Mutating a minibinder against a putative restriction endonuclease domain-containing protein

The target was a putative restriction endonuclease domain-containing protein from Gammaproteobacteria.

Target sequence: MIAPELLPHYTWEDCRRWEGDWELIAGIPYAMAPGPTARHQRLSLKIARQLDEQLERCDDCQVLFETDWIVRDDTVVRPDVMVICGGIEGDWPTRTPRLIFEVVSPSTALRDEKLKFELYQDEGVAHYVLVYPDLRTAKVWRLRDGRFVKRADAVNETLDFDLAGDFRIAFDFSRIWP

Starting binder: VTEEQVKKALELRKTFLEQLPKDIKQLQKDLKKQGLSSDEMAIEMNQFIPDQYADYFKKLMKILS

Structure prediction before any mutation:
């Protein structure tokens, strides 16, 4: 085992000075595509719109998209769509989202399926959804006893997502596809 | 692991952390000249960076052996 002080390690303050958009996971930088495709953005918009419509009845939770989540000084991610409950102090959320959607692309697949999966699991994200546009399917995971358990492969189903304060979203997957 | 090995490892770490941003900036310039799409540039960067970390760990293991 290598001592932690010998591992290369960047902070968010370091990466903010670099050209381009970056995610940072455990001190390791990952490049983001600076201009997502129209299809990707249309899908993300449809997801966010449906969530935002239902959250109008919720005082405590809000949907954000394309916004940095500051997990810690060496870990900052930008989920495609997330639901934050409990308010936002400052310019970026630091609280763990209850629900995250990632719209998978070739450049993000490994990160979404492996690194972010483990990060979100360890941080206590209650619901994680991987959306695959080319396959027209979504993989839905739910946190149970500290681990993500596969809940469904969704195409046209409606699934409930429990949020804070007994508030529940009924998410209709048939409404997000082009 | 000796105190001298740790000193060499920390110097390697410092050099790596200072050089990687410079190498990233140069690669970005080269890729823009090639006319790559945003996705293609991200793919190249996300292959380049892990390769640099792999080289770092090879050098580190030599120091600590």
């Amino acid at each position: 085992m290598i001592a932690p002080e010998l591992l290369p390690h960047y902070t968010w303050e370091d990466c903010r000075r670099w050209e381009g958009d970056w995610e940072l996971i455990a001190g390791i930088p990952y490049a983001m595509a600076p201009g997502p495709t129209a299809r990707h953005q249309r899908l993300s918009l449809k997801i966010a719109r449906q969530l935002d419509e239902q959250l109008e009845r919720c005082d405590d939770c809000q949907v954000l998209f394309e916004t940095d989540w500051i997990v810690r000084d060496d870990t900052v991610v930008r989920p495609d769509v997330m639901v934050i409950c409990g308010g936002i102090e400052g310019d970026w959320p630091t609280r763990t989202p209850r629900l995250i959607f990632e719209v998978v692309s070739p450049s993000t697949a490994l990160r979404d399926e492996k690194l972010k999966f483990e990060l979100y699991q360890d941080e206590g994200v209650a619901h994680y959804v991987l959306v695959y546009p080319d396959l027209r399917t979504a993989k839905v995971w739910r946190l149970r006893d500290g681990r993500f358990v596969k809940r469904a492969d969704a195409v046209n189903e409606t699934l409930d997502f429990d949020l804070a304060g007994d508030f529940r979203i009924a998410f209709d997957f048939s409404r997000i596809w082009p | 692991v000796t105190e001298e090995q740790v000193k060499k490892a920390l110097e390697l770490r410092k050099t790596f952390l200072e050089q990687l941003p410079k190498d990233i900036k140069q690669l970005q310039k080269d890729l823009k000249k090639q006319g790559l799409s945003s996705d293609e540039m991200a793919i190249e960067m996300n292959q380049f960076i892990p390769d640099q970390y792999a080289d770092y760990f090879k050098k580190l293991m030599k120091i600590l052996s």

None of these binders was made or assayed; all structures and outcomes are predictions.

The first round introduced P21L and D39Y into the binder. Pro21, in helix 1, lay against target Tyr10 and Trp18, while Asp39, in helix 2, grazed target Ala33 and Ser107. The variant ranked worse, so the starting binder remained the parent sequence. Tyr39 settled onto both neighbors, and Leu21 kept the tryptophan contact but traded packing on the tyrosine for a backbone hydrogen bond. These contacts did not readily explain the decline.

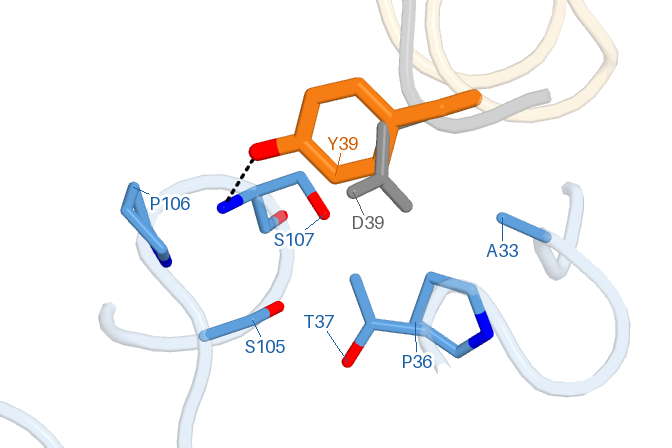
D39Y, with the old side chain in gray, the new one in orange, and target Ala33, Ser105 and Ser107 in blue. Only one of the repeated predictions is pictured each time, with dashes for its possible hydrogen bonds; the text goes by what most predictions agree on, which may be fewer bonds.

Round two paired S38N and A42V in helix 2, where Ser38 touched target Pro34 and Ala42 touched target Ala33. Computed binding hardly moved, and neither mutation was kept. Asn38 preserved its contact, and Val42 spread across target Ala31, Met32 and Ala33. This stretch apparently accepted extra bulk without rewarding it.

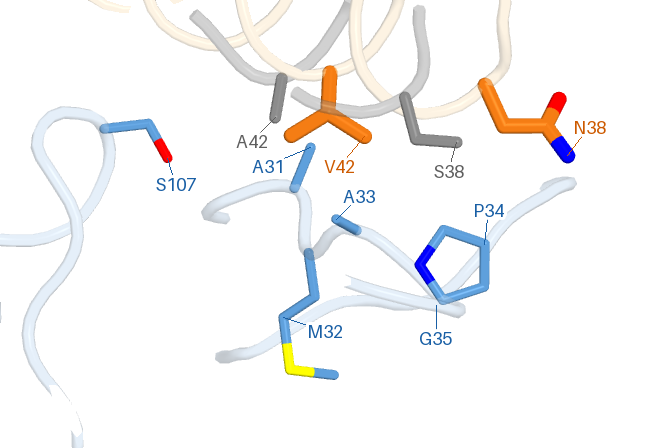
S38N and A42V beside target Ala31, Met32, Ala33 and Pro34.

Next came R13H and Y56V. Arg13 packed against target Leu6 and hydrogen-bonded to the target backbone at Glu5 and Leu7; Tyr56 bonded to that backbone at Leu6 and touched target Pro8. The pair ranked level with the parent sequence and was set aside. Both new residues met Pro8, while binder His13 and Tyr53 formed new bonds to the target backbone, perhaps offsetting the lost bonds and reduced packing on target Ile2 and Leu6.

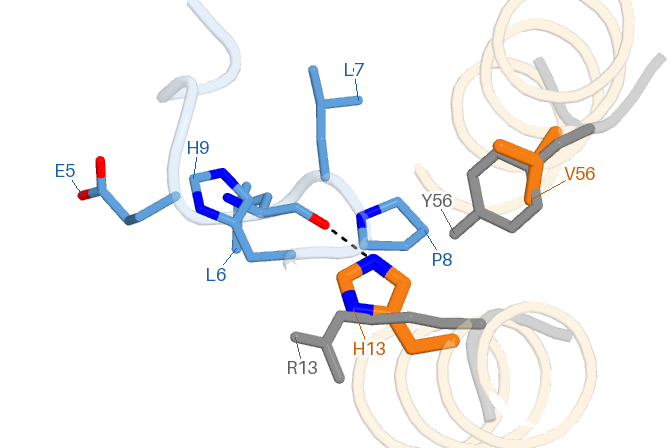
R13H and Y56V along target Glu5 through His9.

In round four, A9I and I49E replaced residues resting on target Leu6 and Trp22, respectively. This design underperformed in silico. Ile9 still met Leu6, but Glu49 shifted to target Pro29, and helix 1 lost contacts with target Tyr10, Trp18 and Glu19. A carboxylate is costly to strip of water and was probably a poor partner for the tryptophan ring.

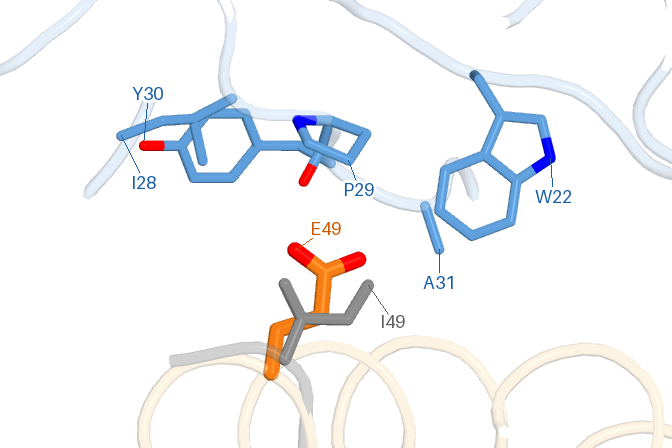
I49E near target Trp22, Ile28 and Pro29.

Round five applied K32W and A42S. Lys32 had formed a salt bridge with target Glu19, and Ala42 had touched target Ala33. Computed binding went down. Ser42 added a hydrogen bond to the backbone of target Ala31, but Trp32 found no stable partner, and other binder residues lost contacts with target Trp18, Glu19 and Trp22. Loosening across this patch may have outweighed the new bond.

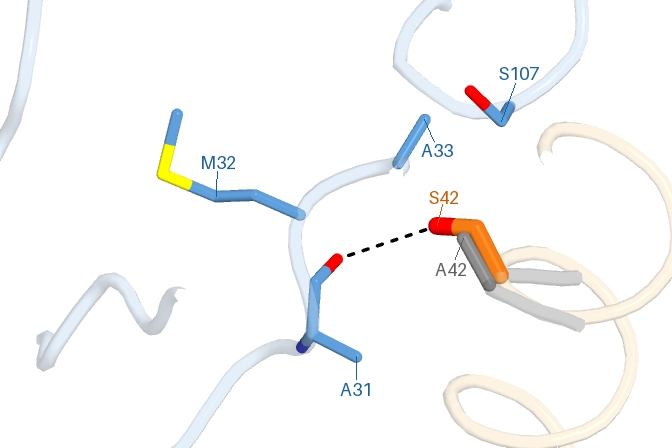
A42S beside target Ala31, Met32 and Ala33.

F16Y and N46E followed. Phe16 covered target Pro8, while Asn46 lay against target Ala31 and hydrogen-bonded to its backbone. The variant was predicted to bind far worse. It could not be placed reliably on the target, leaving its contacts unknown. Glutamate lacks the hydrogen-bond donor of an amide side chain, a plausible cause, although the tyrosine could also have contributed.

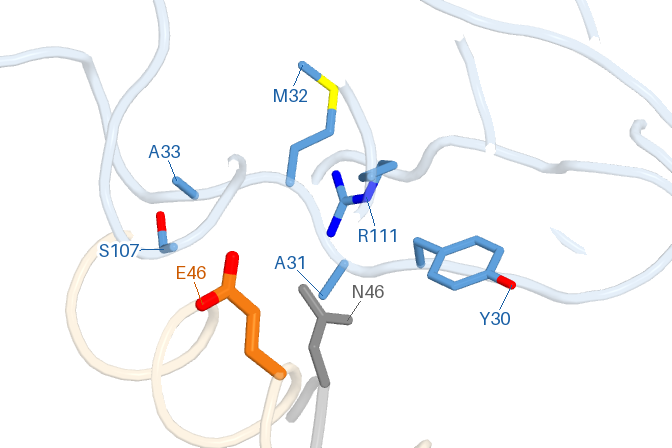
N46E near target Tyr30, Ala31 and Arg111.

Round seven combined F16V and S38V, at positions touching target Pro8 and Pro34, respectively. It ranked far worse than the parent sequence. Val38 held its contact, whereas Val16 only brushed target Pro8 and Tyr10. Aromatic rings pack well against proline, so losing the ring was the likelier cause.

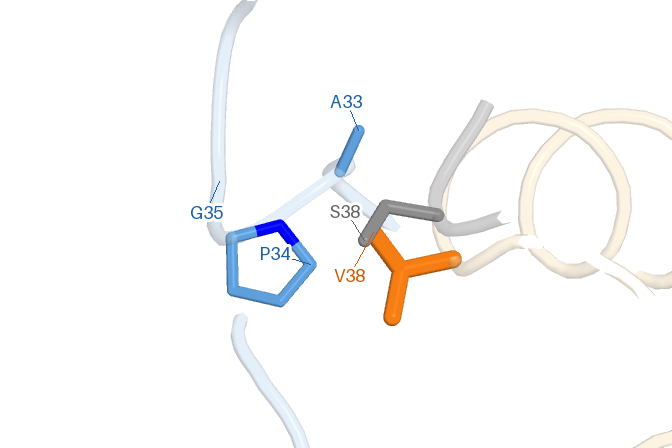
S38V beside target Ala33, Pro34 and Gly35.

The mutations in round eight were L20I and Y56G. Leu20 leaned on target Tyr10, and Tyr56 engaged target Pro8 and the Leu6 backbone. The result was greatly inferior by the score. Ile20 still reached Tyr10, but Gly56 made no lasting contact. Glycine removed the packing that valine had preserved there and may also have destabilized helix 2.

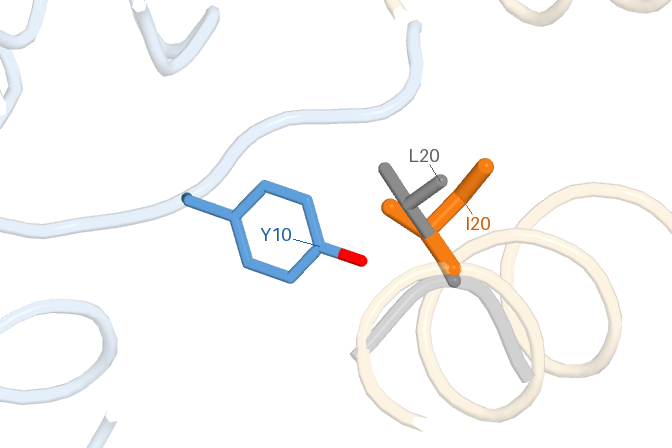
L20I beside target Tyr10.

Round nine made A9R and L17A in helix 1, where Ala9 met target Leu6, and Leu17 spanned target Pro8 and Tyr10, with a backbone hydrogen bond to the latter. Predicted binding weakened. Arg9 stayed on Leu6, but Ala17 retained only the backbone bond, and binder Leu10 and Arg13 lost contacts too. A methyl group was probably too small to cover the two target rings.

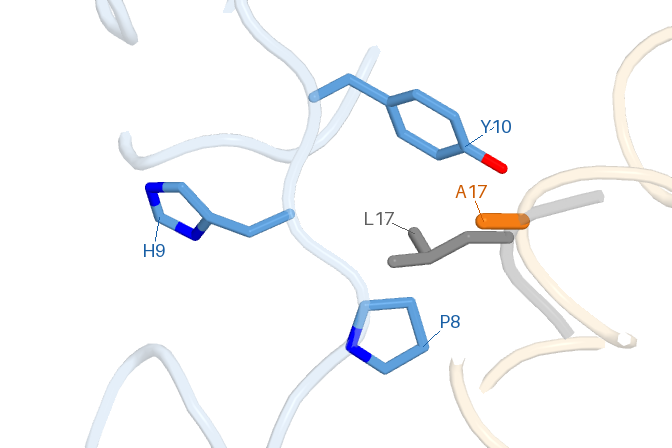
L17A facing target Pro8, His9 and Tyr10.

In round ten, F16W and L17M altered neighbors that shared target Pro8, with Leu17 also touching target Tyr10. The design outperformed the parent sequence in silico and replaced it. Trp16 stayed on Pro8, and Met17 added target His9 to the leucine's contacts, while a few contacts shifted elsewhere. A broader ring and a longer, flexible chain may have covered this loop more fully, though their effects were not separated.

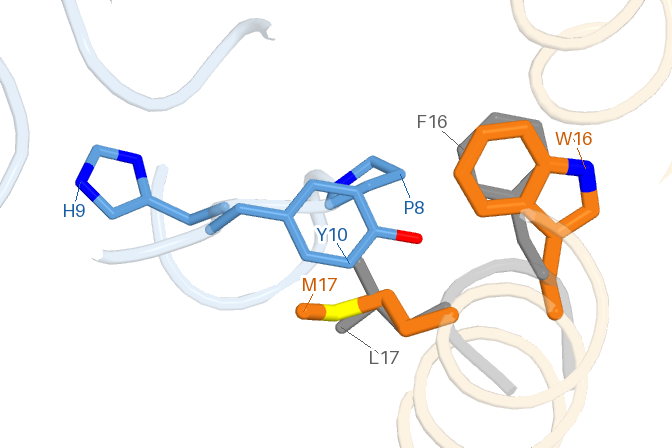
F16W and L17M facing target Pro8, His9 and Tyr10.

On that background came I24L and Y56F. Ile24 sat against target Trp18 and Trp22; Tyr56 touched target Pro8 and bonded to the Leu6 backbone. Computed binding went up, and both mutations entered the parent sequence. Leu24 retained both tryptophans, while Phe56 gave up the hydrogen bond and packed against target Leu7 and Pro8. The hydroxyl thus appeared dispensable, and a better nonpolar fit at either position could explain the gain.

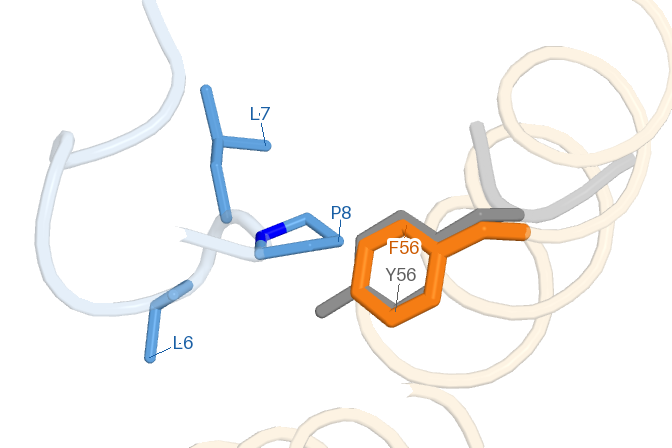
Y56F beside target Leu6, Leu7 and Pro8.

Round twelve tried L10M and L64V. Leu10 rested on target Leu6, which Leu64 only skimmed. The ranking was essentially unchanged, and the parent sequence stood. Met10 kept the same partner and Val64 grazed target Ile2, suggesting that these peripheral positions tolerated nonpolar exchanges.

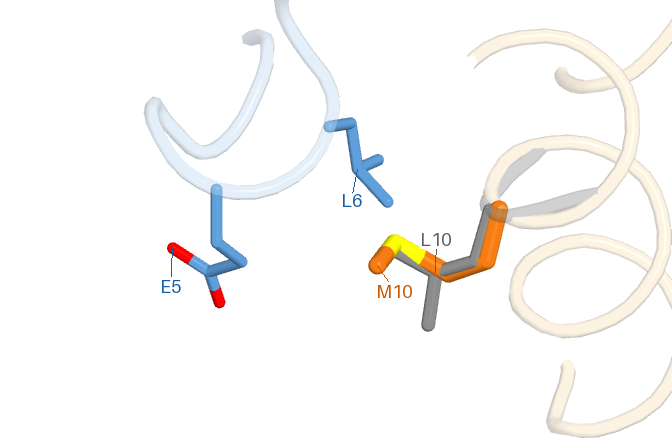
L10M near target Glu5 and Leu6.

R13A and N46Y made up round thirteen. Arg13 bonded to the target backbone at Glu5 and Leu7, and Asn46 did so at Ala31 while also touching target Tyr30. Computed binding fell steeply. No dependable arrangement of the complex emerged, possibly because each helix had lost a polar anchor; the bulk of tyrosine may have added to the problem.

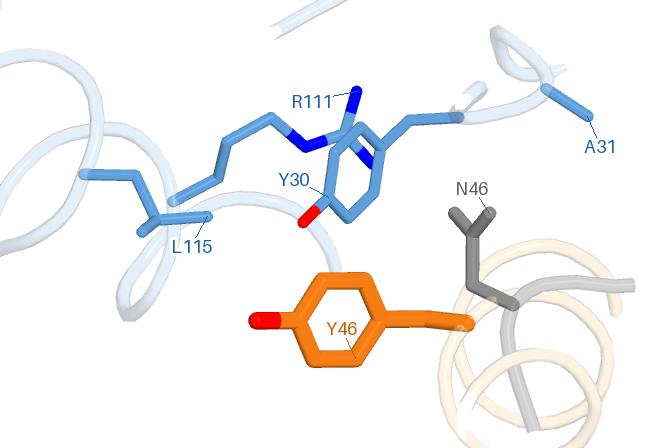
N46Y near target Tyr30, Ala31 and Arg111.

Round fourteen joined R13Q to L24D. Arg13 lay along target Glu5 to Leu7, and Leu24 against target Trp18 and Trp22. The variant underperformed by a wide margin in silico. Gln13 maintained hydrogen bonding to the target backbone, but Asp24 lost Trp18, and binder Met45, Asn46 and Phe56 each shed packing. A charge placed against the tryptophan pair seemed the more probable cause, echoing I49E.

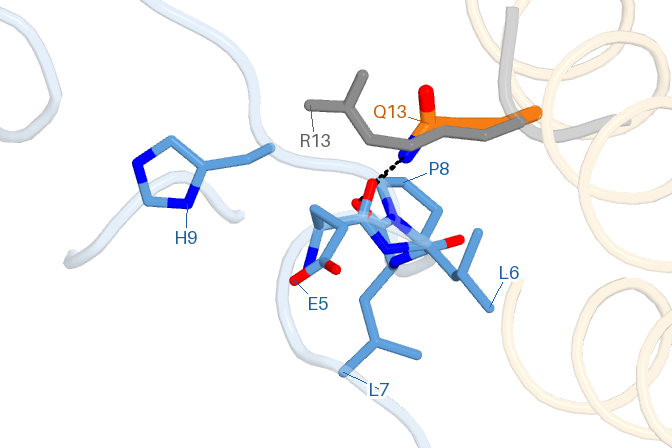
R13Q along target Glu5 through His9.

V6R and Q28R were examined next. Val6 scarcely reached target Leu6, and Gln28 hydrogen-bonded to the backbone of target Glu19. The design was comparable by the score and was not adopted. Arg6 formed a salt bridge with target Glu5, while Arg28 lost the backbone bond, so gain and loss may have cancelled, or both may have been small.

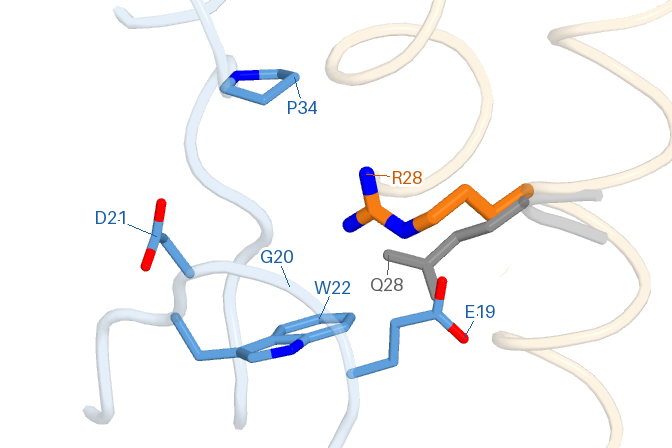
Q28R near target Glu19, Gly20 and Trp22.

Round sixteen paired Q28R with K33A. Gln28 again began with its bond to target Glu19, whereas Lys33 had no persistent target partner. Predicted binding stayed about the same, and the parent sequence was retained. Arg28 merely brushed target Glu19, Gly20 and Trp22, and Ala33 remained unengaged. The glutamine's bond therefore seemed to matter little, as, by extension, did the preceding round's salt bridge.

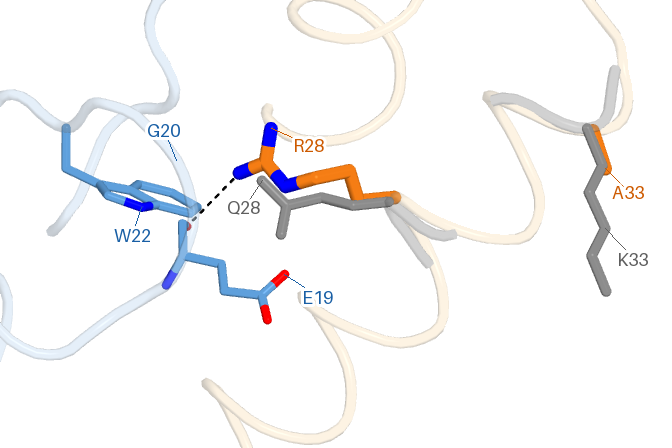
Q28R and K33A with target Glu19, Gly20 and Trp22.

Round seventeen combined R13A and N46Q, replacing the residues bonded to the target backbone at Glu5 and Leu7 and at Ala31. It ranked far worse. Ala13 made only glancing contact with target Leu6, and Gln46 touched Ala31 without a hydrogen bond. Glutamine's extra methylene may have misplaced the amide, but that effect could not be distinguished from removal of the arginine.

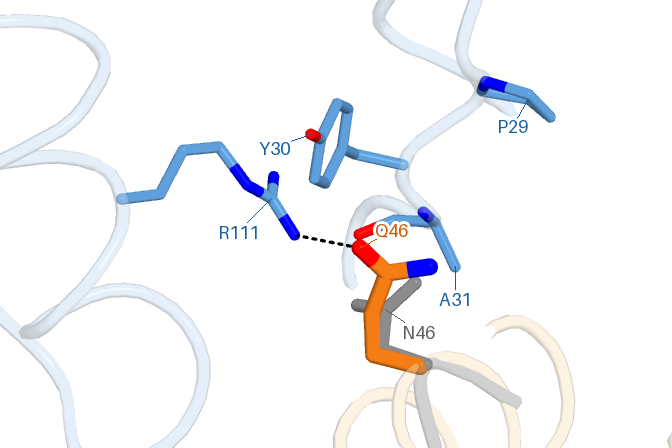
N46Q near target Pro29, Tyr30 and Ala31.

The best design came from round eleven. It carried F16W, L17M, I24L and Y56F and was predicted to bind far better than the starting binder, with a confidently modelled interface.

Final binder: VTEEQVKKALELRKTWMEQLPKDLKQLQKDLKKQGLSSDEMAIEMNQFIPDQYADFFKKLMKILS

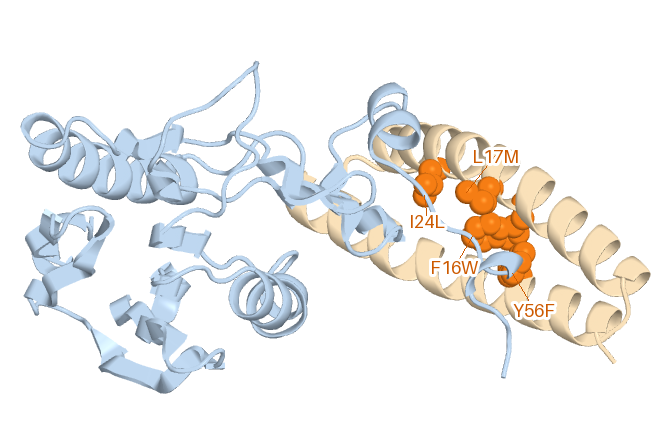
The final complex, with the target in pale blue, the binder in pale orange and the mutated side chains as orange spheres.

Overall, the predictions favored a binder that covered two largely nonpolar patches. Target Leu7 through Tyr10 was best matched by a large aromatic ring at binder position 16, a long nonpolar chain at 17 and phenylalanine at 56. Target Trp18 and Trp22 suited aliphatic side chains at binder positions 24 and 49. The favored polar contacts went to the target backbone, from a hydrogen-bond donor such as arginine at binder position 13 and from asparagine at 46.

Because mutations came in pairs, these assignments remain inferences. With that caution, the predictions argued against acidic residues at binder positions 24, 46 and 49, small side chains at 16 and 17, glycine at 56, and removing both polar anchors together. Extra contacts at the margins of the interface brought little computed benefit.